# Fitting a minibinder to a Sphingomonas DUF2141 protein

How does a small protein grip a site made mostly of loops, where oily side chains lie among positive charges and backbone groups that need hydrogen-bond partners? That was the problem posed by our target, a DUF2141 domain-containing protein from an unclassified Sphingomonas. Every structure and binding outcome here was computed, and none was measured.

Target: MFAAATCLATPAIAADGGTVEITVTNVRSDAGAIMVQLCDRAHFLGKCAIGSHAPAQKGSVTVTFHNVPPGDYAALAFHDANGDGALNRWLGIPKEDFGLSGLKGLPLRPPRFKDSVFTHGAADQKMAVKLGNYFG

Starting binder, 76 residues: GEEDYVLISEEGPYRVYMRYDYRRRRPVADLVEGGRVIARVIIRRDSYRPNTRNRRYVLRILDAVERRWYNFGFFQ

Structure prediction before any mutation:
Amino acid sequence: MFAAATCLATPAIAADGGTVEITVTNVRSDAGAIMVQLCDRAHFLGKCAIGSHAPAQKGSVTVTFHNVPPGDYAALAFHDANGDGALNRWLGIPKEDFGLSGLKGLPLRPPRFKDSVFTHGAADQKMAVKLGNYFG
Amino acid sequence: GEEDYVLISEEGPYRVYMRYDYRRRRPVADLVEGGRVIARVIIRRDSYRPNTRNRRYVLRILDAVERRWYNFGFFQ
């Protein structure tokens, strides 16, 4: 049961949500960091309240989020190889390796929340996000 | 599939489509008029290669590409 403030901006009300473990795959080098955000619908493709990172490791990297409030999320990951904390672009097209939950490849149209969304509840949850690059 | 060739701009008689060229491993944008591809740009990392010297067509393609991605933008 959620307390009355289950959607409060300050979930000091104990979140009943479990852990979300994101394994980022197709990591092509050890340079820099792997950045991961869990985004609700309102913040999709913007600044998301839940984010973390880990050192890059060729192959795959796992980033774990604890006590994630129940709700609908999309996970976005990118490989910040130069360590600047930003997704670099050319002609608006992302230059860095990135991926979205629920997708097998990189979209040629603007990403939609509904194509990446997963529901998180009280149980611990694991998933993978595969990185790709528009420029090979 | 249908996601491989995406209309990204429609302005007057001109349409711009994007696709991913898996052989070249590059995004490609086509300018179409009257059902015919009249110009093409291959988009490379930090550069581009048009198939035409018509600067107006090239700039129309590049503008369409940049506006499309900018509008959905990550981390706005």

Each mutant was made from the baseline, the best design up to that point, and compared with it.

## 1. R25E and D46E

With R25E and D46E, the modelled interface deteriorated sharply, leaving no reliable placement for the binder. Its strand residue Arg25 had touched target Gly136, and its loop residue Asp46 had formed a salt bridge with target Lys95. Either the charge reversal or the longer acid could have been responsible.

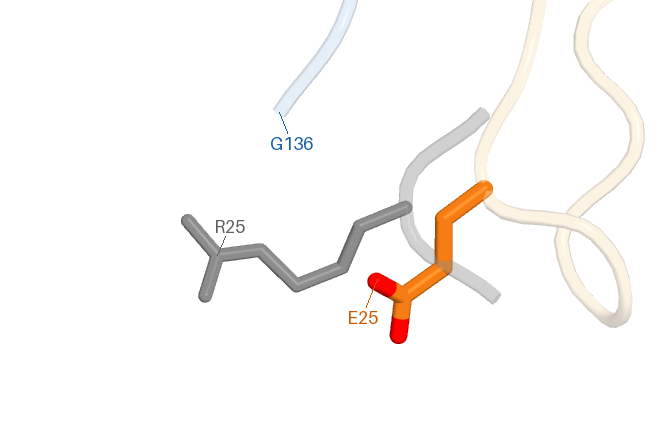
R25E beside target Gly136, with the old side chain gray, the new one orange and the target blue. The close-ups each come from a single predicted structure, whose polar contacts are dashed; the discussion ignores those that don't recur across predictions.

## 2. Y20R and V65F

Y20R with V65F was predicted to be very harmful, and again no dependable pose emerged. The binder's Tyr20, on its second strand, had rested against target Leu108 and Tyr134, while its helical Val65 had only grazed target Leu91 and Ile93. Charge at the first position or bulk at the second may have disturbed these nonpolar contacts.

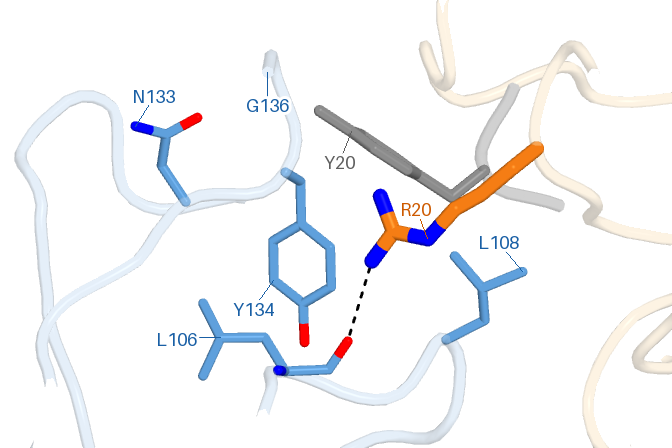
Y20R among target Leu106, Leu108, Asn133, Tyr134 and Gly136.

## 3. D46E and F75Q

Pairing D46E with F75Q was computed to be highly unfavorable, and the binder's position became uncertain. Its Phe75, in the tail after the helix, had lain against target Gln37, Phe78 and Leu87. Glutamine plausibly suited that largely oily patch poorly, although D46E could also have been at fault.

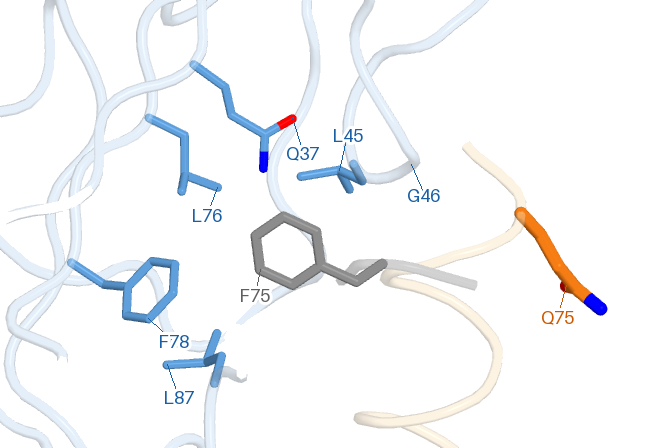
F75Q, laid onto the earlier design's pose, near target Gln37, Leu45, Phe78 and Leu87.

## 4. F74I

F74I was predicted to weaken binding. In the binder's tail, Phe74 had reached target Leu45, Leu87, Arg89, Pro94 and Phe98. Isoleucine kept only Leu45, plus a backbone hydrogen bond to Arg89, suggesting that a smaller hydrophobic group could not span the pocket.

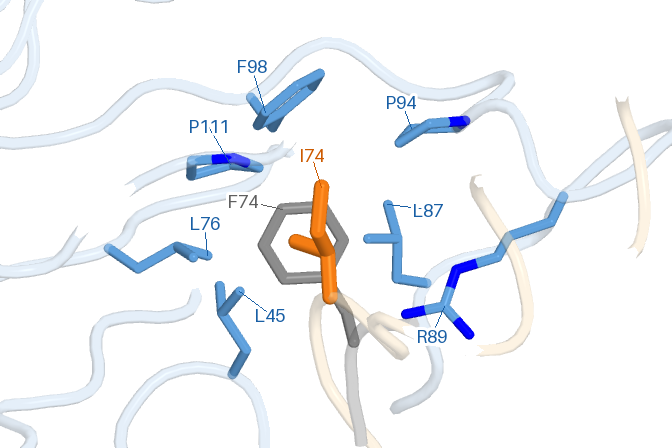
F74I near target Leu45, Leu87, Arg89, Pro94 and Phe98.

## 5. R26L

R26L improved the modelled interface. On the binder's third strand, Arg26 had hydrogen-bonded to the backbone of target Phe135; leucine instead made nonpolar contact with that residue, apparently a better match for its ring. Binder Trp69 and Phe74 also gained backbone hydrogen bonds to target Arg89 and Leu45, respectively. This mutant became the baseline.

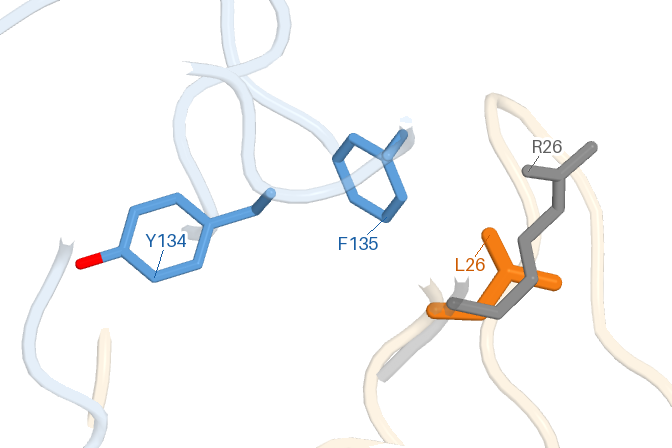
R26L beside target Tyr134 and Phe135.

## 6. R44L and Y70L

The mutant carrying R44L and Y70L was predicted to bind more weakly. Binder strand position 44 kept its backbone hydrogen bond to target Trp90. On the binder's helix, however, Leu70 failed to maintain tyrosine's contacts with target Arg89 and Gly92, and Trp69 lost its bond to Arg89. That hinted at the missing ring, though neither change was tested alone.

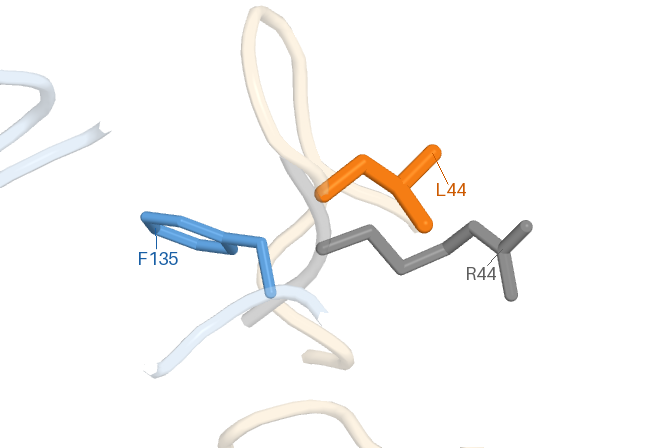
R44L near target Phe135.

## 7. V6I and D46T

Under V6I and D46T, the modelled interface deteriorated badly and no trustworthy pose remained. Val6, on the binder's first strand, had touched target Leu108 and Arg109, and isoleucine added bulk there. Threonine removed the charge that had paired with target Lys95. Every replacement of binder Asp46 so far had accompanied a collapse, but always alongside another change.

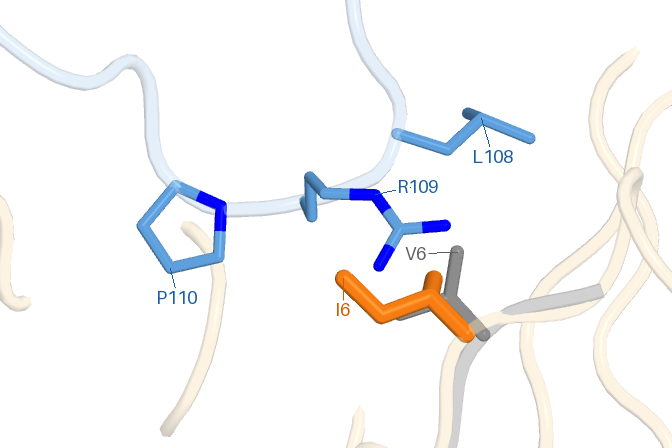
V6I, laid onto the earlier design's pose, near target Leu108, Arg109 and Pro110.

## 8. R68H and F72D

R68H and F72D, both on the binder's helix, were together computed to be favorable. His68 retained arginine's contact with target Pro110 and added a hydrogen bond to the backbone of target Leu108. Asp72 touched only Pro110, whereas phenylalanine had also covered target Arg109 and Pro111. The binder's tail traded several contacts for new ones with target Arg89. New hydrogen bonds, or less positive charge near the target's arginines, may have outweighed the lost packing. Both changes entered the baseline.

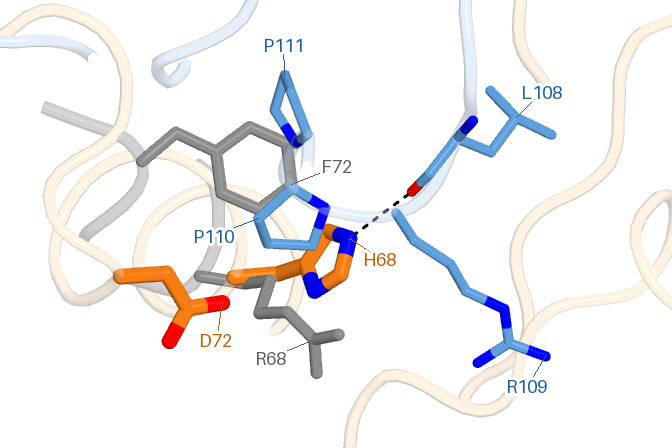
R68H and F72D along target Leu108, Arg109, Pro110 and Pro111.

## 9. W69F and D72M

W69F with D72M was predicted to strengthen binding greatly. On the binder's helix, Phe69 kept tryptophan's contacts with target Gly92, Ile93 and Tyr134, but gave up Pro94, Leu108 and the bond to Arg89. Where aspartate had reached only target Pro110, Met72 lay along the whole stretch from Pro107 to Pro111. Flexible, nonpolar methionine probably suited this proline-rich loop, and the smaller ring may have made room for it. The pair was carried forward.

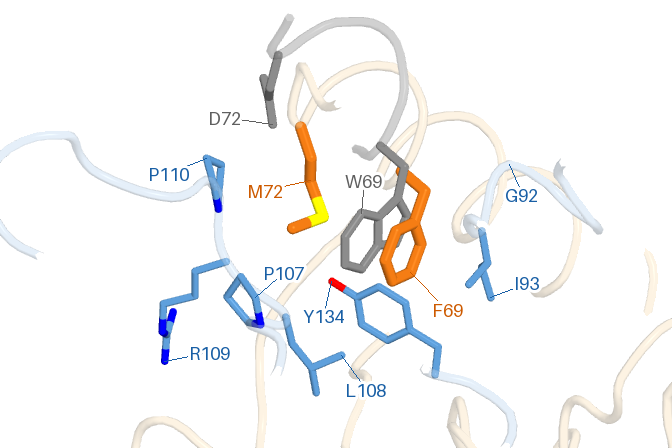
W69F and D72M with target Gly92, Ile93, Pro107 through Pro110, and Tyr134.

## 10. R44K

R44K was predicted to be harmless, with no clear gain, so the baseline stood. Like arginine and leucine before it, lysine at this binder position bonded to target Trp90 through its backbone, an interaction requiring no particular side chain.

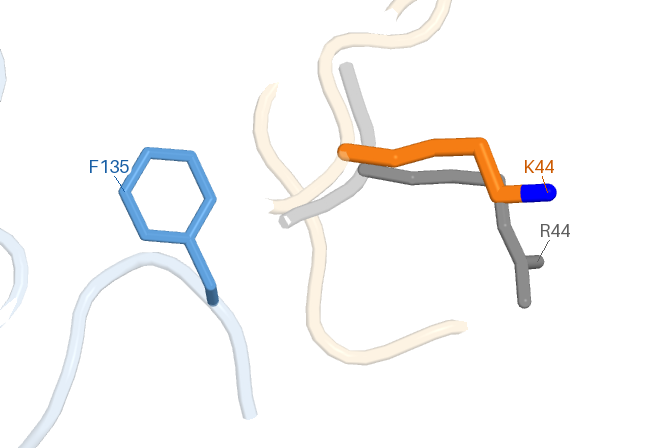
R44K near target Phe135.

## 11. R45G and S47N

Predicted binding weakened drastically with R45G and S47N. The binder's loop residue Arg45 had hydrogen-bonded to target Asn133 and the Lys95 backbone while leaning on Phe135. Glycine preserved only faint contact, and binder Asn47 lost serine's backbone bond to target Trp90. Binder Leu26 and Pro27 also left Phe135. Escaping the like charge of target Arg28 evidently did not compensate.

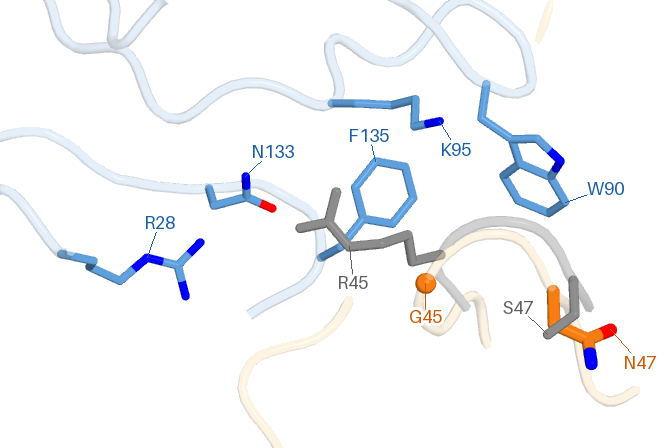
R45G and S47N near target Arg28, Trp90, Lys95, Asn133 and Phe135.

## 12. R45V and V65L

R45V with V65L was computed to be strongly unfavorable. Binder Val45 touched target Lys95 and Phe135 but could not supply arginine's hydrogen bonds. On the binder's helix, Leu65 lost valine's contact with target Ile93 and merely brushed Leu91. Losing those hydrogen bonds was a plausible cause here and in the previous mutant, though neither isolated it.

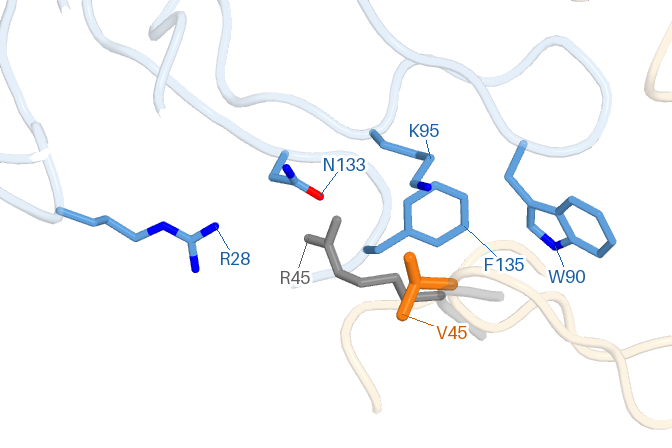
R45V near target Arg28, Trp90, Lys95, Asn133 and Phe135.

## 13. Y70Q and F74N

The modelled interface deteriorated with Y70Q and F74N. Binder Gln70 let go of target Arg89 and Gly92. Binder Asn74 made a backbone hydrogen bond with target Leu45 but abandoned phenylalanine's packing against Leu45, Pro94, Phe98, Pro107 and Pro111. Both changes had stripped an aromatic ring from the interface.

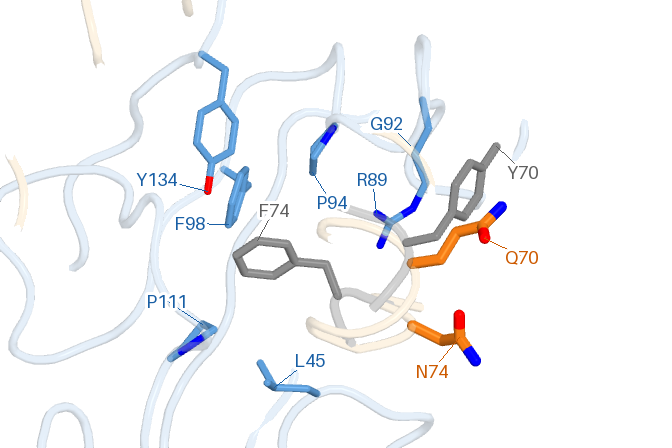
Y70Q and F74N near target Leu45, Arg89, Gly92, Pro94 and Phe98.

## 14. R19V

R19V left predicted binding essentially unchanged and was not kept. Arginine and valine alike only skimmed target Leu108, so this position on the binder's second strand appeared to contribute little.

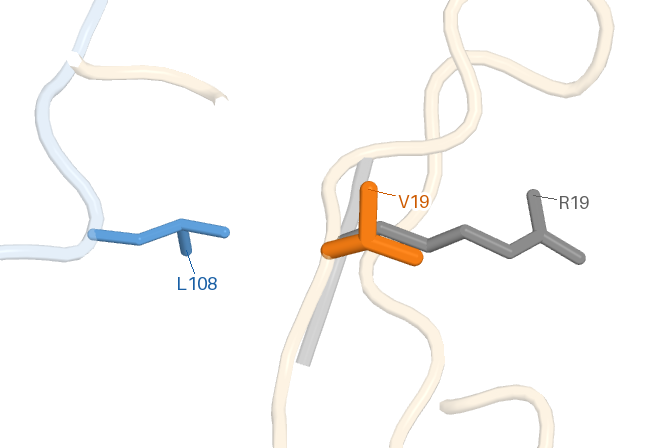
R19V near target Leu108.

## 15. F74N

F74N alone was predicted to be harmful. Binder Asn74 made backbone hydrogen bonds to target Leu45 and Arg89, yet the ring's nonpolar contacts vanished, and neighboring Phe75 lost target Phe78. Together with the isoleucine result, this suggested that the pocket needed a broad hydrophobic side chain.

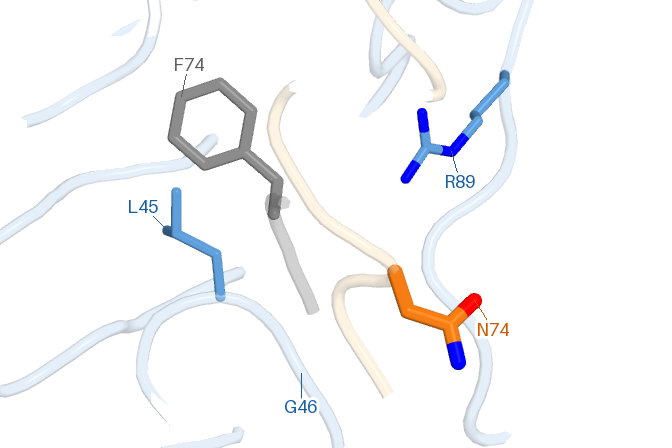
F74N near target Leu45, Gly46 and Arg89, with the old binder laid onto the new pose.

## 16. D63R

D63R was computed to be about neutral and was not adopted. Neither side chain at this position on the binder's helix made lasting contact with the target, which probably explained the tolerance for reversed charge.

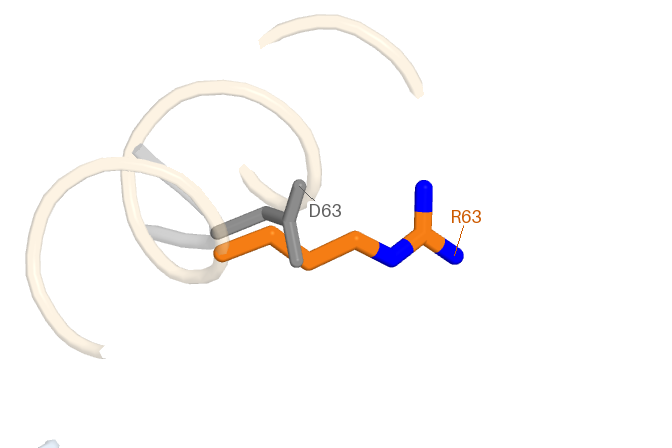
D63R, with no target residue close enough to be drawn.

## What the predictions favored

The best design was mutant 9, which differed from the start by R26L, R68H, W69F and F72M. It was predicted to bind far more tightly than the start, with a confidently modelled interface.

Final binder: GEEDYVLISEEGPYRVYMRYDYRRRLPVADLVEGGRVIARVIIRRDSYRPNTRNRRYVLRILDAVERHFYNMGFFQ

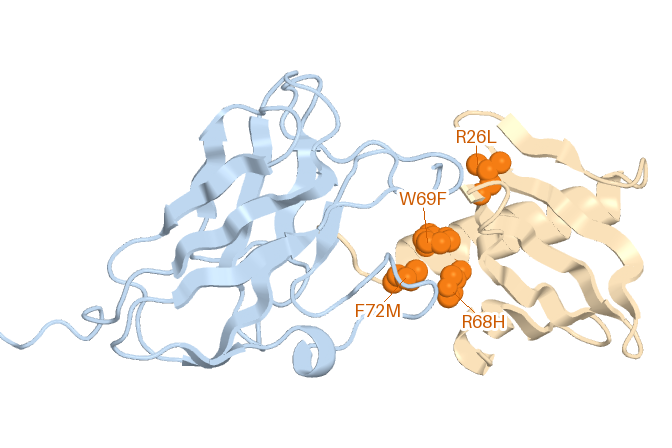
The final complex, with the target pale blue, the binder pale orange and side chains that differ from the start as orange spheres.

The predictions favored nonpolar coverage of the target's loops: binder Leu26 against target Phe135, binder Phe69 against target Gly92, Ile93 and Tyr134, and binder Met72 along target Pro107 to Pro111. In the binder's tail, they favored Phe74 in the pocket around target Leu45, Pro94 and Phe98.

On the evidence of paired changes only, they also favored the binder's aromatic Tyr20, Tyr70 and Phe75, its compact Val65, and three polar anchors: Arg45 bonding to target Lys95 and Asn133, Asp46 pairing with target Lys95, and His68 reaching the backbone of target Leu108.

Binder positions 19, 44 and 63 tolerated the single changes tried. What the predictions argued against was shrinking Phe74 or making it polar and, less certainly, disturbing the Arg45–Asp46 loop or removing the other aromatic rings that faced the target.